Nanobody substitutions against a bacterial MPN domain-containing protein

A leucine on a short helix near the C-terminus marked the site on the target, a bacterial MPN domain-containing protein. The starting nanobody met it with framework and CDR2 side chains, while CDR3 reached toward nearby loops. All structures and binding effects described here were computed, and none was measured.

Target sequence: MNVRIPKDGNGRIEGGLDIARIMRKILLRQNKLHRKKEYFWTIGLSVKNDIEYIELLTIGVLNKNNVDPVEVFNFTVAKKCKRIILCHNHPSGDTTPSLPDKHITQKIKKGAEVLNIELLDHLIICEGKEFSSFAALKLL

Starting nanobody: QLQLVESGGGLVQAGGSMRLSCAASGSIIGSFMGWHRQAPGKQRELVAAIRNEGTYYDDSVKGRFTISRDNTKNTVYLQMNSLKVEDTAVYYCARPAAFSNRKDYWGQGTQVTVSS

Computed backbone of the complex, before any changes:
């Protein structure tokens, strides 16, 4: 599902922090009940680091069986995008990557390599200001 | 160009404590900063990372190691308690790249040796 980019999210994007700020705004659009759900998004970037799209892929607890690499890349390929970021939220507020998060990320990275798509990062956000970055934590 | 300089390493008995420091030549505010280690014959691994108040630890060091920072001194610390022989390694300070396709900044490393 295509997600509307926040109006004030058009600042220069230089890294995961900028994407995390934008994605936190999107998360906070949800009412408090819906923020207790896990959402999984893909963000497509241009070569100039402009956001080309934000797609919501799944709603529900992230695990090894609910994120299909084909679905991750379907919209990316259709848009002819070559650079992506993954993002999901932890309702608990603890942004530490889980073992399932790591496994899914490696699976998607392998698919991206085959398709000549750069996986730039995977971000874990919450309602608070903290986030984690797979790139920063050397988990990509 | 950012420079990172580690200090505080040395020899310590198992069960002991040690504090490592990483002095940065420029501002570290808002950046992820991390400690990595490399034991002989092993690959370099992340030990702990910090950004603002958020901290992340490898499972092998949780509850024993604490990462912290002093933004006014541009310094990152690693407090290591209850040290084990398995903690013996060269410890490196790093500022990871903004995206996976860019290069990190690394310090020169400081040796930590834990004797039984």

Residues are numbered sequentially along each chain, with no antibody scheme, and every substitution is in the binder.

The first mutant, Y56M, replaced a CDR2 tyrosine that rested on that leucine, target L137. It was predicted to render the binder less potent at binding the target. No reliable pose emerged, so a need for the ring was only an inference.

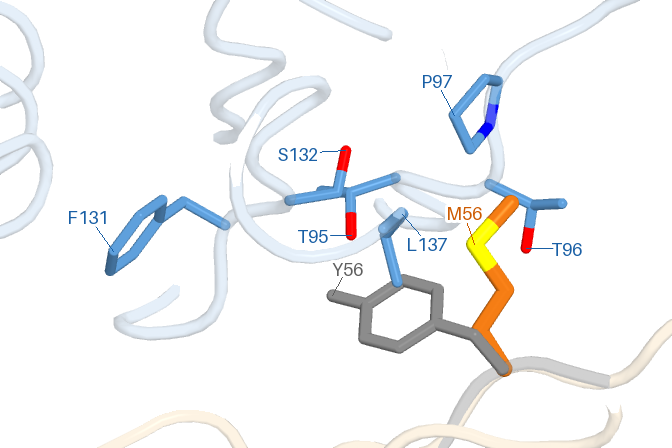
Y56M laid onto the earlier pose near target P97 and L137, with the old side chain gray, the new one orange and target residues blue. Dashes in these pictures mark polar contacts in a single prediction; a bond that most other predictions lack is treated as absent in the text.

E53S removed a CDR2 glutamate lying close to target E130. Tighter binding was computed, and the substitution was carried forward. The serine only grazed E130, so the gain probably came from relieving repulsion between negative charges.

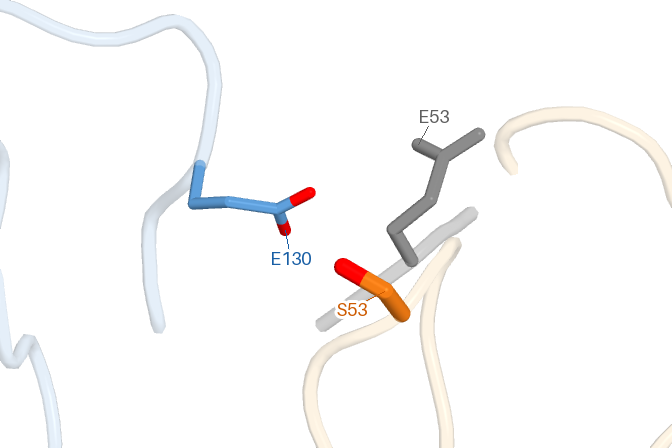
E53S beside target E130.

F99L changed the CDR3 phenylalanine that lay against target I13, E14, G15, I85 and L120. The bottom line was much poorer predicted binding. The mutant could not be placed with confidence, which left the cause unclear.

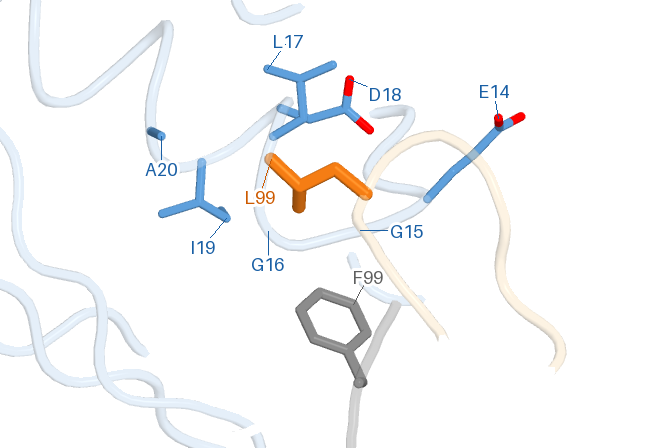
F99L laid onto the earlier pose near target E14 through A20.

The next mutant paired A98P with F99L. In CDR3, A98 had lightly brushed target E14, G15, G16 and D121, beside the patch covered by F99. The modelled effect was strongly unfavorable for binding. There was no dependable pose, and since F99L had already fared badly alone, the proline's share was unknown.

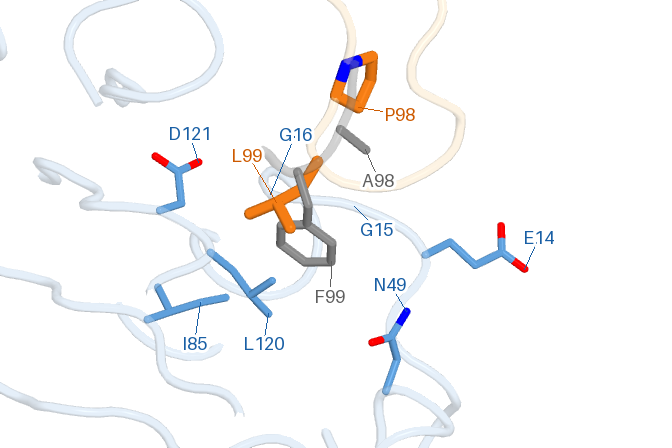
A98P and F99L near target G15, I85, L120 and D121.

Y56F took the hydroxyl off the ring on target L137, while R102N replaced a CDR3 arginine in marginal contact with target E14 and N49. Together they were expected to lower affinity sharply. The complex was too uncertain to show which substitution mattered.

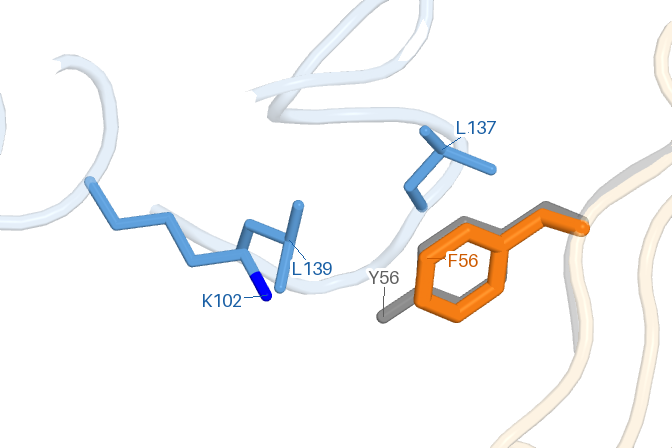
Y56F laid onto the earlier pose near target K102, L137 and L139.

S31Y and G54F added aromatic rings in CDR1 and CDR2. S31 had no stable target contact, and G54 only skimmed target E130. The computed call was strongly favorable, making this the best design so far. F54 packed against target S132 and L137, and binder Y56 gained a hydrogen bond to target K102, while Y31 found no lasting partner. The phenyl ring plausibly covered nonpolar surface that glycine left open, though this mutant alone could not separate the substitutions.

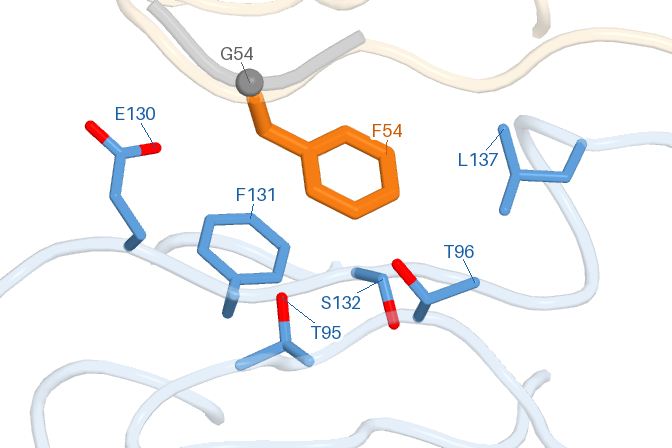
G54F near target E130, S132 and L137.

S53E restored the glutamate where the serine now hydrogen-bonded to target E130. In the prediction, it rendered the binder less potent. E53 held no steady contact with the target, consistent with one carboxylate avoiding another.

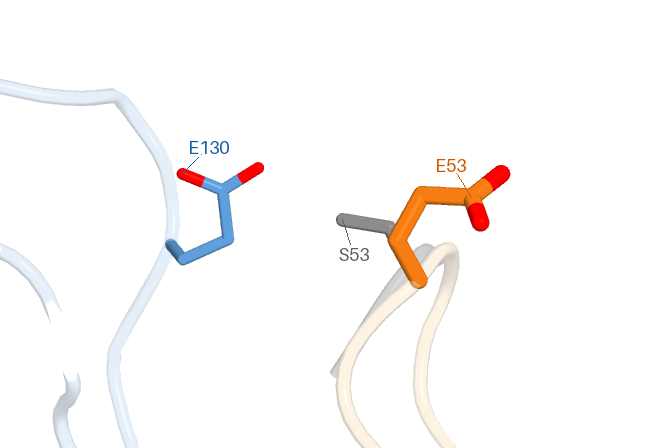
S53E beside target E130.

P96L exchanged the CDR3 proline that sat on target A136. Computed binding was essentially unaltered, and proline stayed. The leucine also sat on A136, binder A97 gained a backbone hydrogen bond to that residue, and binder F99 reached target G16 and I19. The added contacts did not explain the flat result.

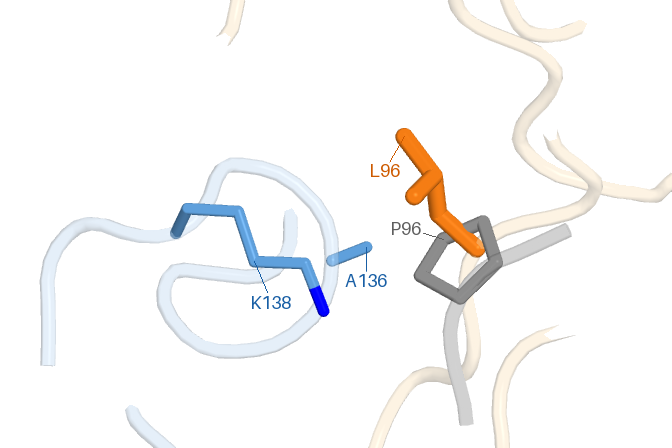
P96L near target A136 and K138.

A49I enlarged a CDR2 alanine that just reached target L137. It came with Y56V, which removed the tyrosine lying on target T96, P97 and L137 and bonded to K102. The bottom line was far poorer predicted binding. I49 packed against A136 and L137, but V56 kept only L137. Valine was probably too short to stand in for tyrosine, although the isoleucine may also have carried a cost.

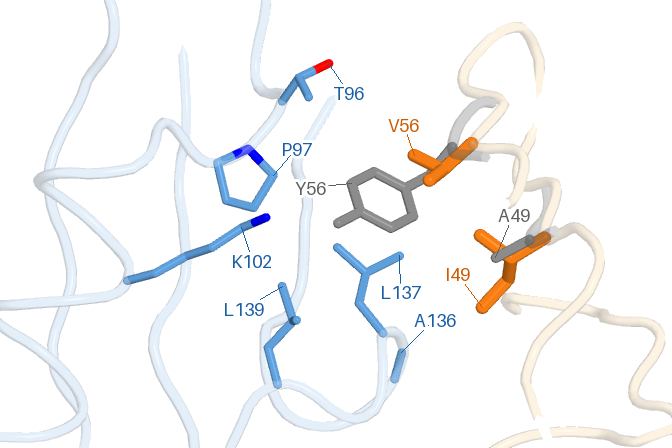
A49I and Y56V near target T96, P97, K102, A136 and L137.

N101Y and R102Y altered neighbors in CDR3. N101 had hydrogen-bonded to target E118 and touched L120, and R102 had bonded to the backbone of target E14. The modelled effect was unfavorable for binding. Y101 lay instead on target E14 and N49, bonding to the latter, and Y102 scarcely met E14. Binder S100 also lost hydrogen bonds to the backbone of target L119 and L120, suggesting that the bulkier pair shifted the loop.

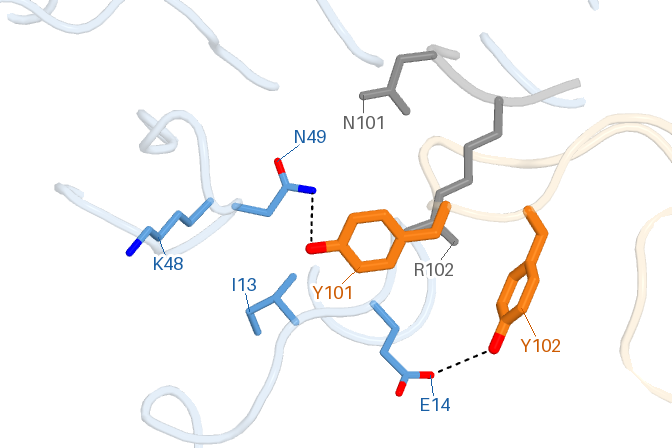
N101Y and R102Y near target E14 and N49, with the old binder laid onto the new pose.

F54G removed the ring from target S132 and L137 while leaving binder Y31 in place. It was expected to lower affinity greatly. The glycine hardly reached target E130, and binder Y56 lost its bond to target K102. This reversal isolated F54 and pointed to it as the main source of the earlier paired gain.

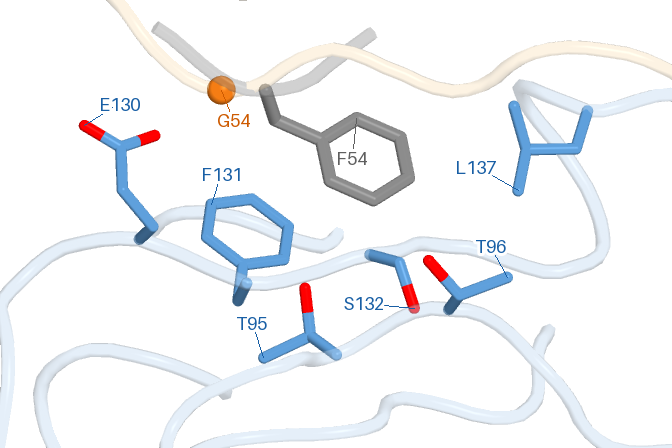
F54G near target E130, S132 and L137.

A49V was combined with F99L. A49 had been at the edge of target L137, and F99 against target I13, G15, I85 and L120. The computed call was favorable, and both entered the best design so far. V49 packed against L137, while L99 settled on target G15, G16 and I85 and hydrogen-bonded through its backbone to D121. Binder R51 and A97 gained bonds to the backbone of target K129 and A136, respectively, and binder A98 met G16, though S100 lost its bond to target L119. Because F99L had fared badly before, its effect seemed to depend on context, whether from V49 or from the substitutions kept in between.

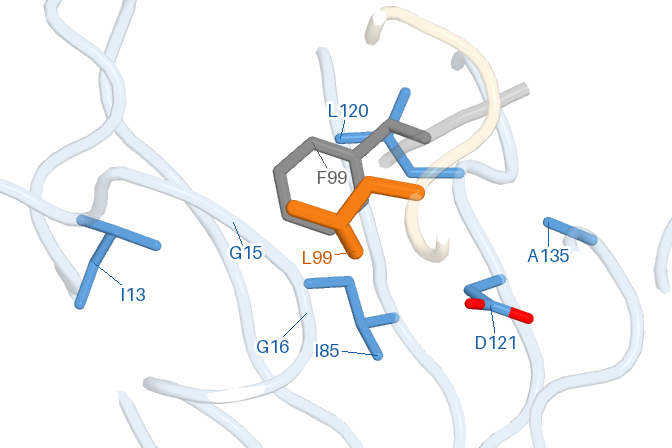
F99L near target G15, G16, I85 and D121.

R51P and A97R came next. R51, in CDR2, had formed a salt bridge with target E130, lain on F131 and bonded to the K129 backbone, while A97 had its backbone bond to target A136. The pair was predicted to render the binder much less potent. No trustworthy pose remained. Proline could not supply the arginine's charge or reach, but crowding at position 97 was also possible.

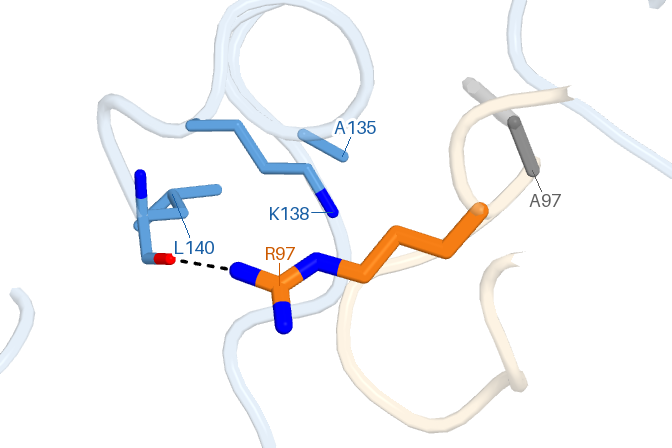
A97R near target A135, K138 and L140.

R51W replaced the same arginine at target K129 to F131, and P96Y the proline on target A136. Much weaker binding was computed, without a well-defined complex. Loss of the salt bridge or the bulk of either ring could have been responsible.

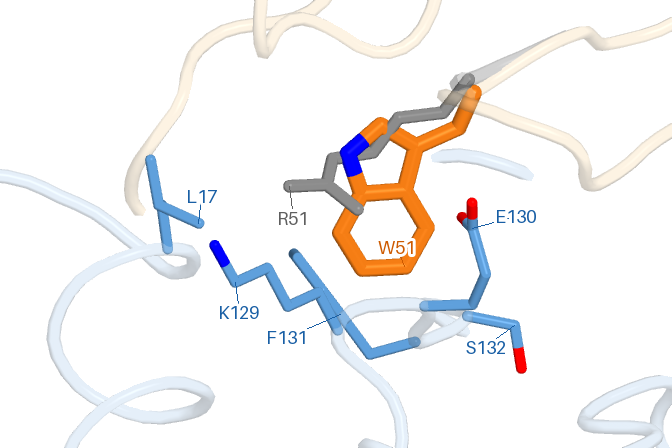
R51W laid onto the earlier pose near target K129, E130 and F131.

S53R put a positive charge where serine had hydrogen-bonded to target E130 through both side chain and backbone. The bottom line was predicted binding about unaffected, so serine was retained. The arginine made only glancing contact with E130 and no salt bridge. Avoiding a negative charge here appeared to matter more than bonding to E130.

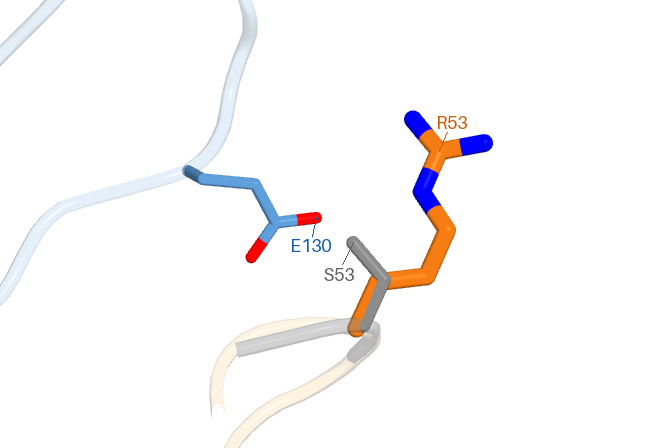
S53R beside target E130.

F54W enlarged the ring on target S132 and L137. The modelled effect was roughly neutral, and phenylalanine stayed. Tryptophan kept that packing, touched target E130 and hydrogen-bonded to T95. Losses elsewhere may have offset this: binder H36 left target K138, and binder R51 and S53 lost hydrogen bonds to target K129 and E130, respectively.

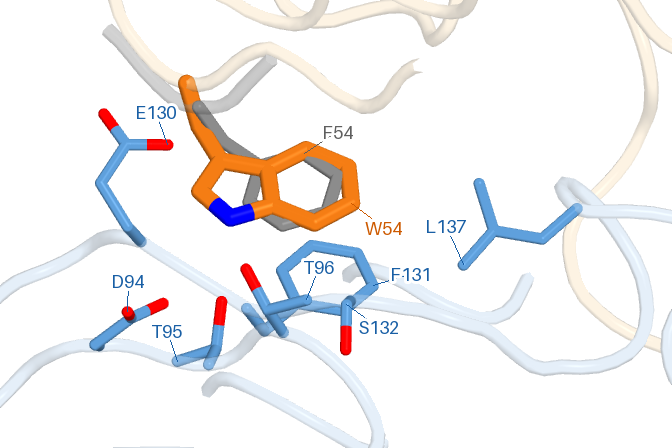
F54W near target T95, E130, S132 and L137.

F32Q replaced the CDR1 ring spanning target F131, S132, S133 and A136, and R51K shortened the side chain paired with target E130. These were expected to lower affinity severely. No convincing pose was found. Keeping a positive charge was not enough in this pair, which suggested that the ring, the guanidinium group or both were needed.

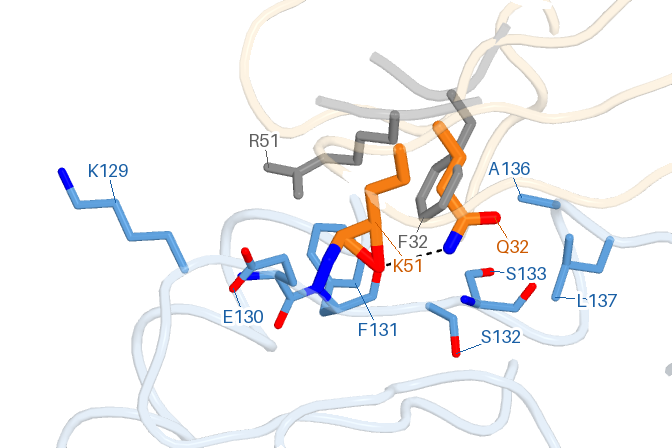
F32Q and R51K near target E130, F131, S132 and A136.

F54N put a small polar group in place of the ring on target S132 and L137, and A97G trimmed the alanine bonded to target A136. The computed call was unfavorable. N54 lay against target E130 instead, while G97 kept the backbone bond. Binder S53 lost a hydrogen bond to E130, and binder A98 left target G16. Lost aromatic packing was a likely cause, as with F54G, though a more flexible CDR3 may have contributed.

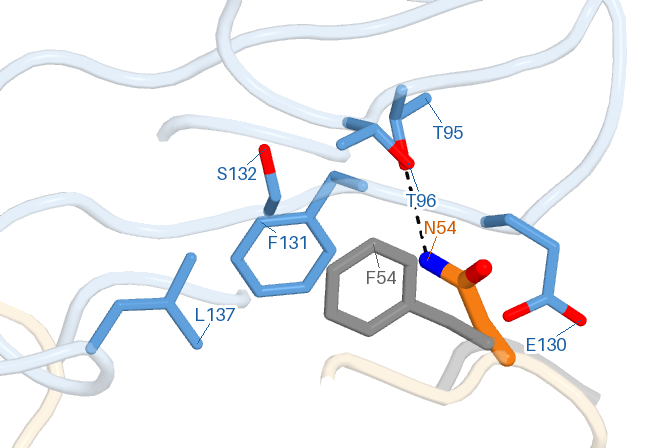
F54N near target E130, S132 and L137.

The best design overall carried S31Y, A49V, E53S, G54F and F99L. It had a confidently modelled interface and was predicted to bind far better than the start.

Final nanobody: QLQLVESGGGLVQAGGSMRLSCAASGSIIGYFMGWHRQAPGKQRELVAVIRNSFTYYDDSVKGRFTISRDNTKNTVYLQMNSLKVEDTAVYYCARPAALSNRKDYWGQGTQVTVSS

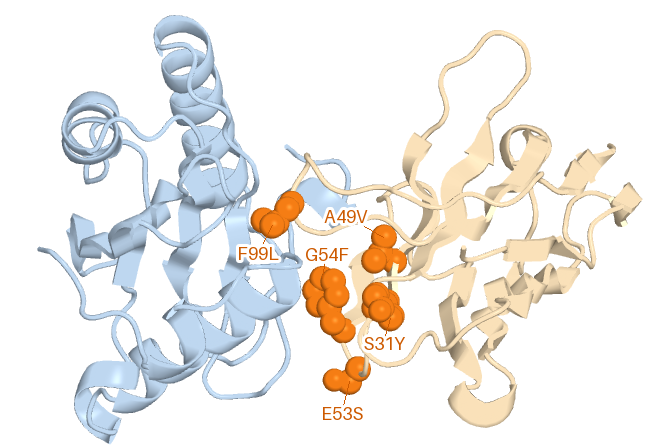
The final complex, with the target pale blue, the binder pale orange and side chains that differ from the start as orange spheres.

The predictions favored a binder that surrounded target L137 with nonpolar side chains: framework L46, V49, Y56 and an aromatic ring at 54, where phenylalanine and tryptophan served about equally. Along target K129 to A136, they favored keeping F32 for packing and R51 for the salt bridge, although both were changed only in pairs. Position 53, facing target E130, accepted serine or arginine.

In CDR3, the favored design placed a hydrophobic side chain at 99 against target G15 and I85, with leucine succeeding only in the later design that included V49. Binder A97, S100 and R102 hydrogen-bonded to the target backbone, and D104 paired with target K138. The predictions argued against glutamate at 53, glycine at 54 and methionine at 56, and, less directly, against other replacements of Y56 or tyrosines at both 101 and 102.